Student: The target is a bacterial single-stranded DNA-binding protein: MRGVNKVILVGSLGANPQSKNFPNGGSYAQFSIATSERWQDQRSGEWRENTEWHRIVAYGRLGEIALQYLTKGAKVYIEGSLHTRKWTDEKRIERYVTEVKVIQMQRLDTQPIANPV

The starting binder is: GKSPEERIVDAARALRRALRELARAQGEAAVDELVRNFGTLSPAEILRRYPHPAFRDAYRAFVEEVLRRLAS

Predicted structure:
């Protein structure tokens, strides 16, 4: 039995991507992107805005590209799938985090990449 | 009419169809390179480097819808 697990996001990075390590070696990229939604409240007439942060993981070549080419503030299109993992915090409390695994991404900025120093 | 979200989904679907056609015309390796370059090149550079009309038109439309959403 199969279902559908598809996510599409358009937004901007909150910080530079970070390299993370698998327990058995190897690495992947992790970053967050913000999406915002704006609407007018029907009762008050005031404009409202909601910003949602999405945790993104990119593996393999996509991870390498993210680490090399994406920086804080970059605008991106992300197509991926939801993935939930469990971890234990410093107080030994089990936590669940949902991440978007990148299948395809498109850099949307027209600005050059910052030169590495 | 369609919502901005629906327009982006439709444009992304059209782009996926165009990529499949490009793969038939130029091979899977060329499309793999192009897709990697989505993360490394600007949209303007992509349009300049990949002139196949079906891809170019679908890609331009996709980028326009996404940028319109970001500006709204």
């Amino acid at each position: 039995m199969r279902g559908v697990n598809k996510v599409i996001l358009v937004g901007s990075l909150g910080a530079n991507p970070q390299s993370k390590n698998f327990p058995n070696g190897g690495s992947y990229a992790q970053f967050s992107i913000a999406t915002s939604e704006r609407w007018q409240d029907q009762r008050s007439g005031e404009w409202r805005e909601n910003t949602e942060w999405h945790r993104i993981v990119a593996y393999g070549r996509l991870g390498e590209i993210a680490l090399q080419y994406l920086t804080k503030g970059a605008k991106v299109y992300i197509e991926g799938s939801l993935h939930t993992r469990k971890w234990t915090d410093e107080k030994r409390i089990e936590r669940y985090v949902t991440e978007v695994k990148v299948i395809q991404m498109q850099r949307l900025d027209t600005q050059p990449i910052a030169n590495p120093v | 009419g369609k919502s901005p979200e629906e327009r982006i989904v439709d444009a992304a679907r059209a782009l996926r169809r165009a990529l499949r056609e490009l793969a038939r015309a130029q091979g899977e390796a060329a499309v793999d390179e192009l897709v990697r370059n989505f993360g490394t090149l600007s949209p303007a550079e992509i349009l300049r480097r990949y002139p196949h009309p079906a891809f170019r038109d679908a890609y331009r439309a996709f980028v326009e819808e996404v940028l319109r959403r970001l500006a709204s």

Tutor: Every structure and outcome here is a computational prediction, and none comes from an assay.

Student: The first trial is T40E. In the binder's second helix, T40 packs against target I65 and Y69, and its backbone hydrogen-bonds to R107. How does the change compare with the start?

Tutor: It probably underperforms. E40 hydrogen-bonds to Y69 and keeps the backbone bond, but leaves I65, while binder P43 loses target L108. The polar contact may not repay that lost packing.

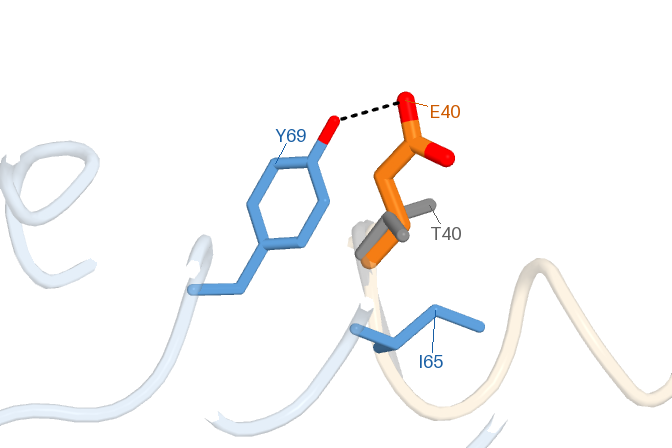
T40E beside target I65 and Y69, with the old side chain gray, the new one orange and target residues blue. Throughout, dashed lines are the polar contacts of just the one model drawn; the text goes by what most predictions agree on, which may be fewer bonds.

Student: Binder R16, in the first helix, forms a salt bridge with target E79 but lies near the positive K6. Does R16E sacrifice binding strength?

Tutor: Yes, predicted strength falls. E16 puts a negative charge beside E79, likely turning attraction into repulsion, and binder F38 loses its packing on target Q104.

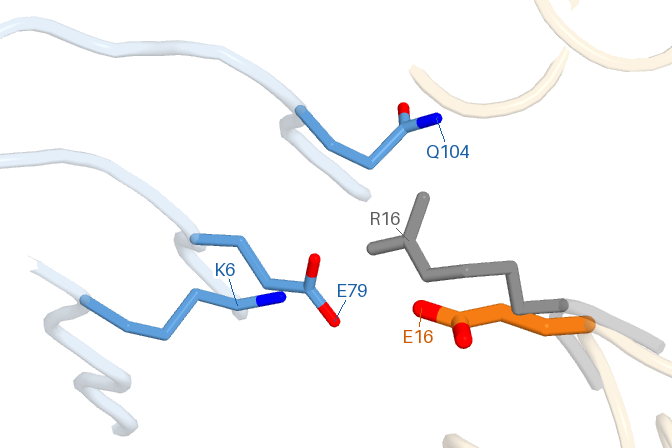
R16E with target K6, E79 and Q104.

Student: In the second helix, binder R36 rests against target R61, another positive residue. With R36L, does the binder become less sticky?

Tutor: No, it is predicted to become stickier. L36 still packs on R61 and also reaches I65. Leucine probably removes the repulsion while offering a nonpolar surface to that target helix. R36L is now the best design so far.

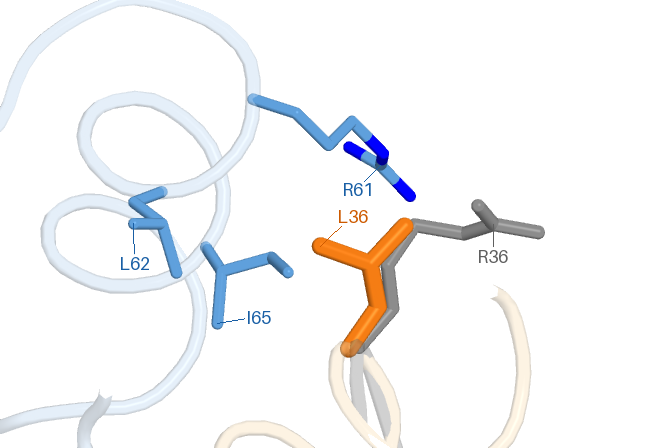
R36L with target R61, L62 and I65.

Student: With L36 in place, binder T40 still touches target I65, Y69 and R107. How does T40E bind on this background?

Tutor: About as well as the best design so far, by prediction, so it is not kept. E40 again gives up I65 and hydrogen-bonds to Y69. Binder V35, L36 and G39 gain contacts with target Q104, L62 and M105, respectively. Perhaps L36 covering I65 makes the threonine more dispensable.

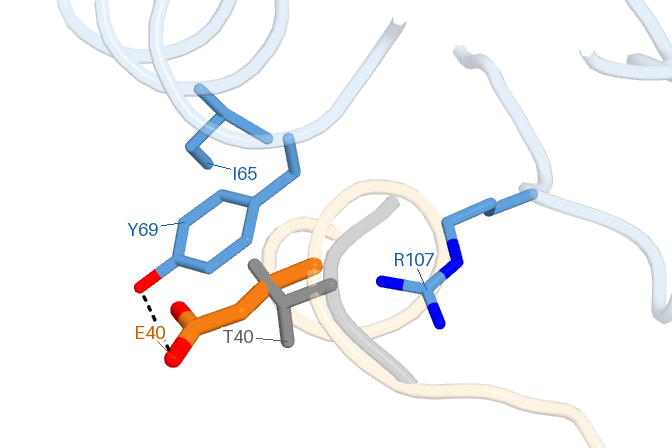
T40E with target I65, Y69 and R107.

Student: Binder L36 packs on target R61 and I65. How does L36W compare with the best design so far?

Tutor: It probably does worse. W36 touches the same residues, so the contacts alone don't explain the drop. Its bulky, rigid ring may fit less comfortably than leucine.

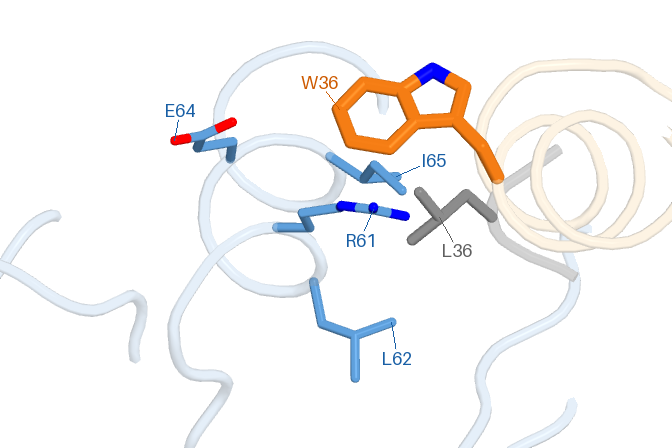
L36W with target R61, L62, E64 and I65.

Student: Binder F38, in the second helix, packs on target Q104 and Q106 and makes a backbone-to-backbone hydrogen bond with R107. Does F38Y cost binding strength?

Tutor: No, predicted strength is preserved. Y38 makes the same contacts, and its hydroxyl seems to add nothing. F38 stays.

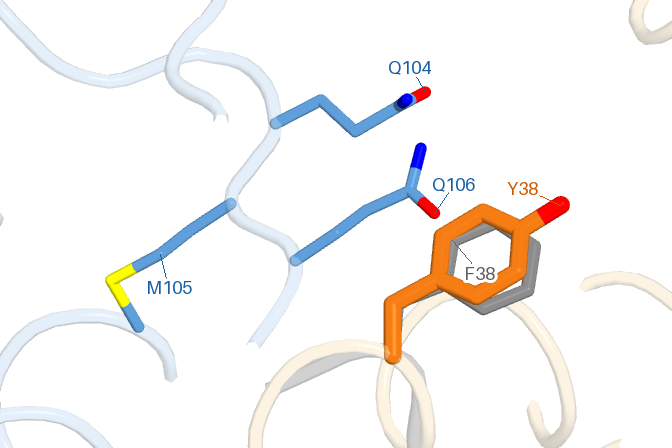
F38Y with target Q104, M105 and Q106.

Student: In the fourth helix, binder Y59 hydrogen-bonds to target Q106. Does Y59K make the binder less sticky?

Tutor: Yes, far less sticky in the prediction. K59 still hydrogen-bonds to Q106, and binder R16 is no longer near target K6, neither of which explains the loss. The aromatic ring may provide support that a flexible, charged chain cannot.

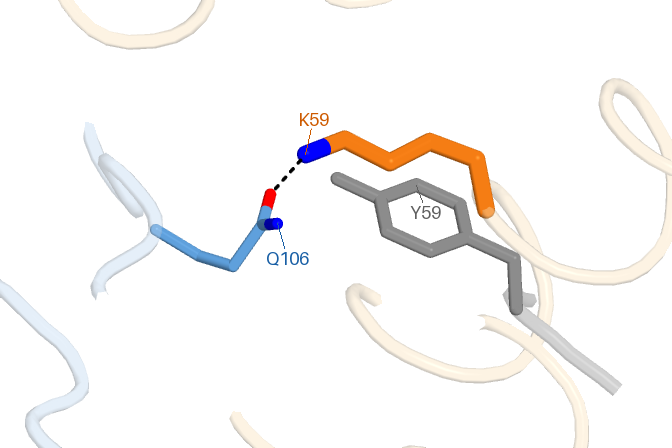
Y59K with target Q106.

Student: Back at binder F38, which lies on target Q104 and Q106, how does the F38Q variant bind?

Tutor: It is expected to bind about as well as the best design so far, and is not carried forward. Q38 packs on and hydrogen-bonds to both glutamines, keeping the backbone bond to R107. Binder L41 also gains a backbone bond to Q106. Polar contacts can apparently stand in for the ring.

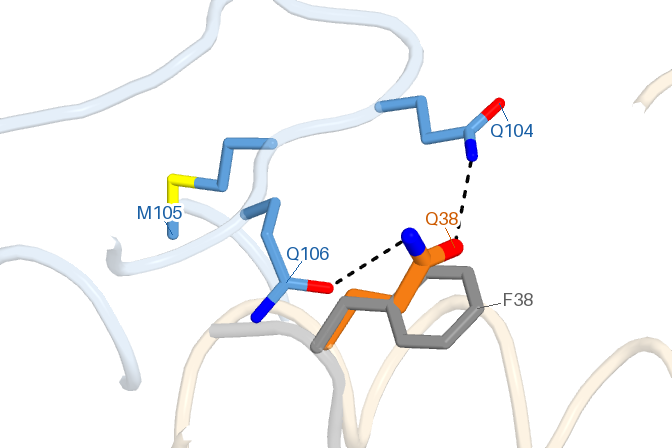
F38Q with target Q104, M105 and Q106.

Student: Binder F62, in the fourth helix, packs on target Y77 and Q106. What is the effect of F62D?

Tutor: It probably falls far below the best design so far. No reliable bound arrangement emerges, so I can't name new contacts. A short, charged aspartate is likely a poor substitute for a nonpolar ring against Y77.

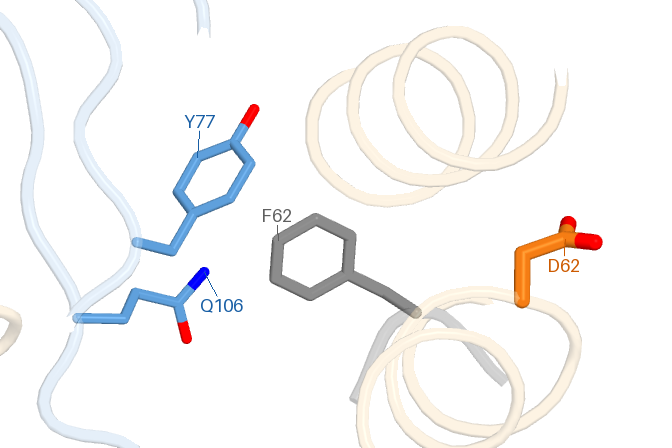
F62D laid onto the earlier design's pose, with target Y77 and Q106.

Student: Does F38E, replacing the binder's ring on target Q104 and Q106, sacrifice strength?

Tutor: Yes, a great deal by prediction, and the binder's placement becomes uncertain. Glutamate is nearly the shape of the tolerated glutamine, but it is charged and its side chain cannot donate hydrogen bonds. Either difference could be responsible.

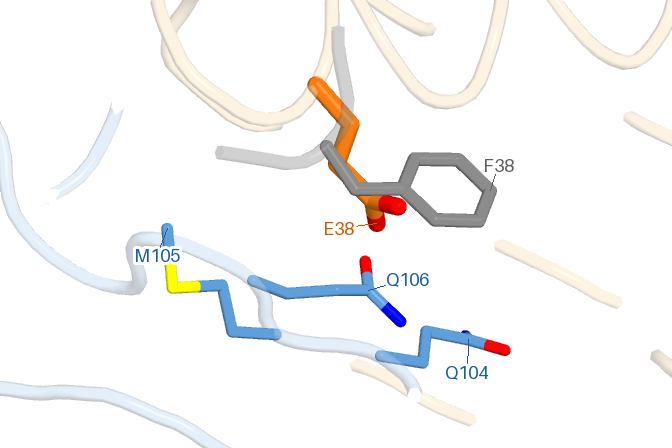
F38E laid onto the earlier design's pose, with target Q104, M105 and Q106.

Student: F62Y adds a hydroxyl to the binder ring that touches target Y77 and Q106. Is the binder less sticky?

Tutor: Yes, it is predicted to be much less sticky. Y62 keeps Y77 but loses Q106, and binder P43 leaves target L108, despite added packing by binder V35 and L36. The site may lack room or a partner for the hydroxyl.

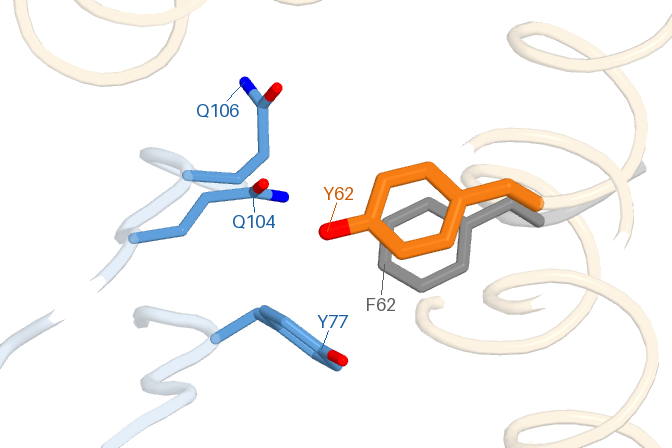
F62Y with target Y77, Q104 and Q106.

Student: How does the binder fare with F38T, where the phenylalanine packs on target Q104 and Q106?

Tutor: Modelled binding is far weaker. T38 hydrogen-bonds to the backbone of target M105 and retains Q106 and R107, but no longer packs on Q104. Phenylalanine, tyrosine and glutamine all span both glutamines, which suggests that this position needs reach as well as neutrality.

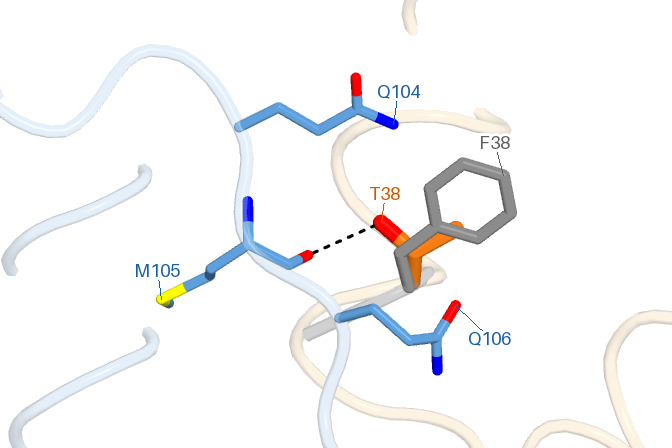
F38T with target Q104, M105 and Q106.

Student: Binder L15, in the first helix, only grazes target Q106. How does L15F compare with the best design so far?

Tutor: It probably underperforms. F15 merely brushes Q104 and Q106, which doesn't account for the decline. The larger ring might disturb the binder's own packing.

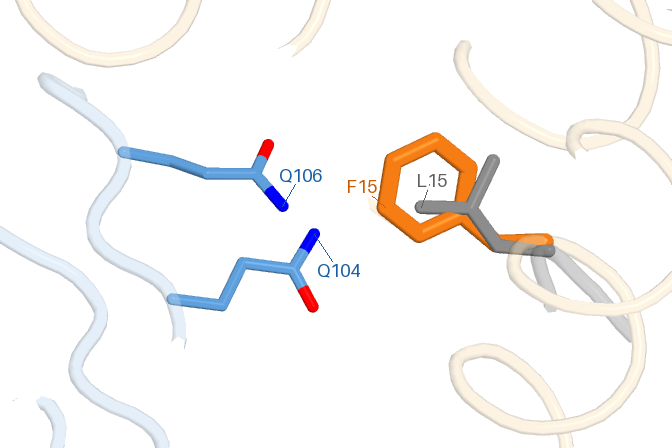
L15F with target Q104 and Q106.

Student: Binder L41, in the loop after the second helix, has only a glancing contact with target R107. Does L41W give up any strength?

Tutor: No, predicted strength holds about level, and L41 stays. W41 just skims Q106 and R107. Elsewhere, binder E33 gains a salt bridge with target R61 and binder V35 and L36 add packing, while T40 loses target I65. The tryptophan itself seems to find little to grip.

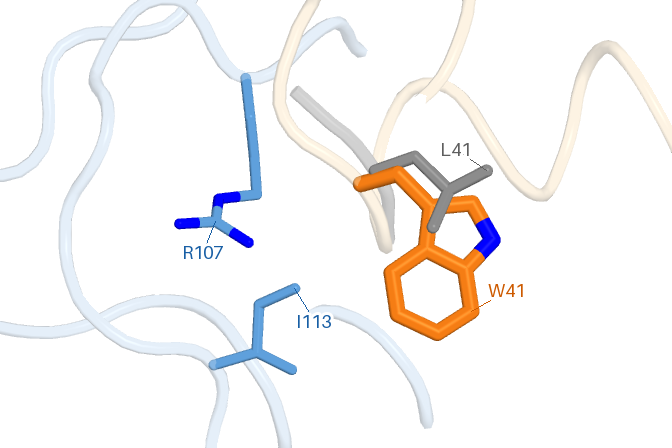
L41W with target R107 and I113.

Student: Binder G39, in the second helix, lightly touches target I65, Y69, M105, Q106 and R107. With G39K, is the binder less sticky?

Tutor: Yes, far less by prediction, with no dependable docked structure. Glycine probably lets the backbone approach the target closely, leaving no room for a lysine.

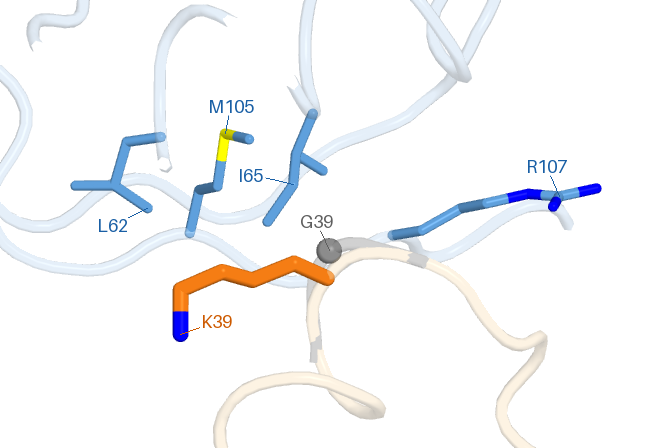
G39K with target L62, I65, M105 and R107.

Student: How does Y59V bind, given the hydrogen bond from binder Y59 to target Q106?

Tutor: Much more weakly than the best design so far, the prediction suggests, and its position on the target is unresolved. Valine's side chain cannot make that bond. Since lysine makes it and also fares badly, tyrosine's shape likely matters too.

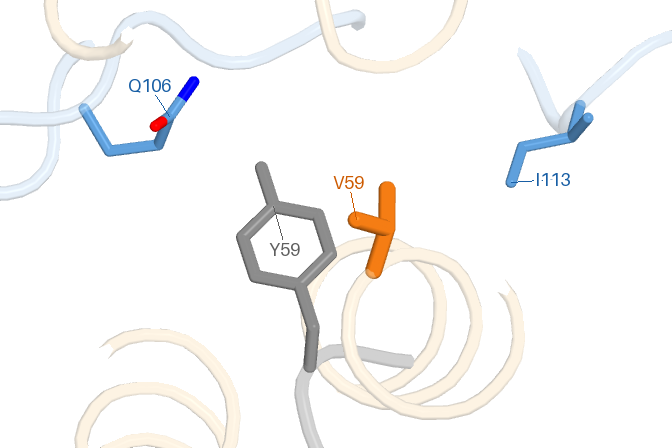
Y59V with target Q106 and I113.

Student: F62V puts a smaller nonpolar residue where the binder's ring meets target Y77 and Q106. How does it compare?

Tutor: It probably does worse than the best design so far. V62 makes no lasting target contact, and binder P43 loses target L108. Valine seems too short, though it costs less than aspartate or tyrosine, perhaps because it brings no polar group.

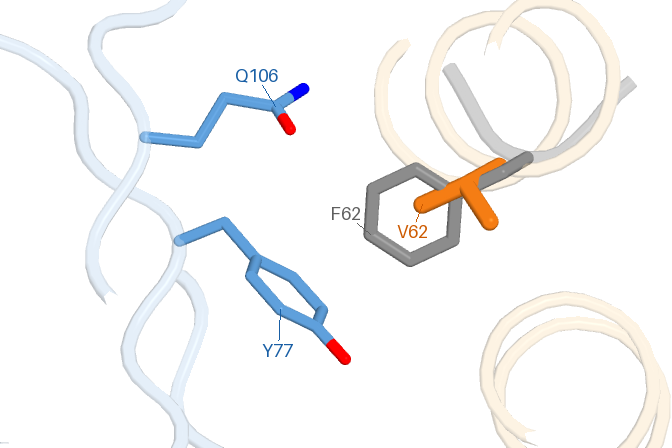
F62V with target Y77 and Q106.

Student: Binder S42, in the loop after the second helix, only just reaches target D109. Does S42Y sacrifice strength?

Tutor: No, predicted strength improves, making this the best design so far. Y42 hydrogen-bonds to target R107 and packs on R107, L108 and D109, while binder P43 loses L108. Binder V35, L36 and G39 gain contacts too, but those also appear in variants that don't improve. The likelier cause is the ring covering surface that serine cannot reach.

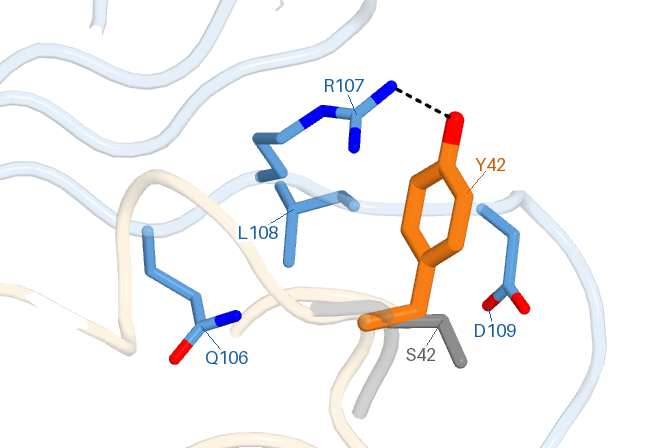
S42Y with target Q106, R107, L108 and D109.

Student: With Y42 in place, binder Y59 both packs on and hydrogen-bonds to target Q106. Does Y59V make this design less sticky?

Tutor: Yes, far less sticky in the prediction, again without a trustworthy bound arrangement. Y42 apparently cannot compensate for the missing ring and hydroxyl, so Y59 stays.

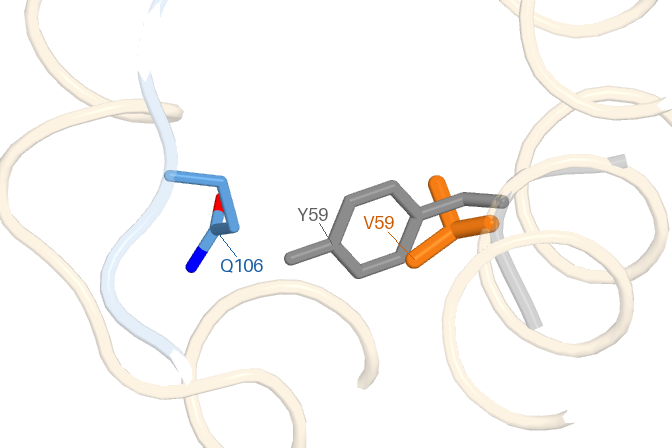
Y59V with target Q106.

Student: Which design is best overall?

Tutor: R36L/S42Y, which is predicted to bind far better than the start, with a confidently modelled interface. Its sequence is: GKSPEERIVDAARALRRALRELARAQGEAAVDELVLNFGTLYPAEILRRYPHPAFRDAYRAFVEEVLRRLAS

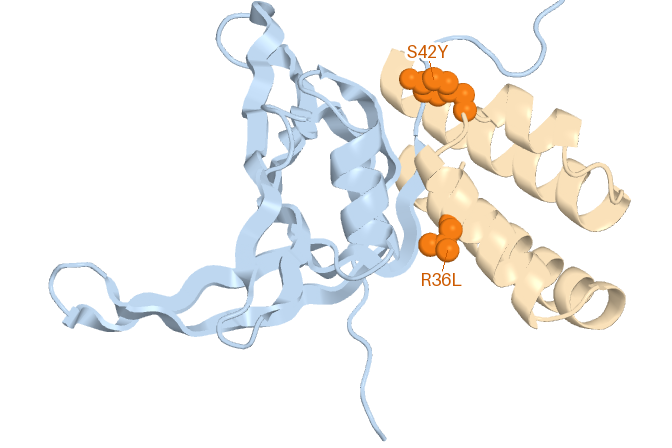
The final complex, with the target pale blue, the binder pale orange and the side chains that differ from the start as orange spheres.

Student: What does this target want from a binder?

Tutor: The predictions favor a close fit along the target strand from Q104 to R107, with backbone hydrogen bonds from binder positions 38 to 41. Position 39 seems to need glycine's small size, though lysine is the only alternative tried. Position 38 favors a long, neutral side chain: phenylalanine, tyrosine or glutamine.

On one side, they favor a medium-sized nonpolar residue at binder 36, against target R61, L62 and I65. Threonine suits position 40, though glutamate is tolerated alongside L36. Tyrosine at 42 extends the interface over target R107 to D109.

In the binder's fourth helix, they favor tyrosine at 59 for target Q106 and phenylalanine at 62 for target Y77. Binder V63, V66, L67 and L70 add nonpolar packing across target V10, Y77, L108 and I113, although no trial tests them. In the first helix, arginine at 16 complements target E79.

The predictions argue against negative charge at binder 16, 38 or 62, short side chains at 38, 59 or 62, lysine at 39 or 59, extra bulk at 15 or 36, and even an added hydroxyl at 62.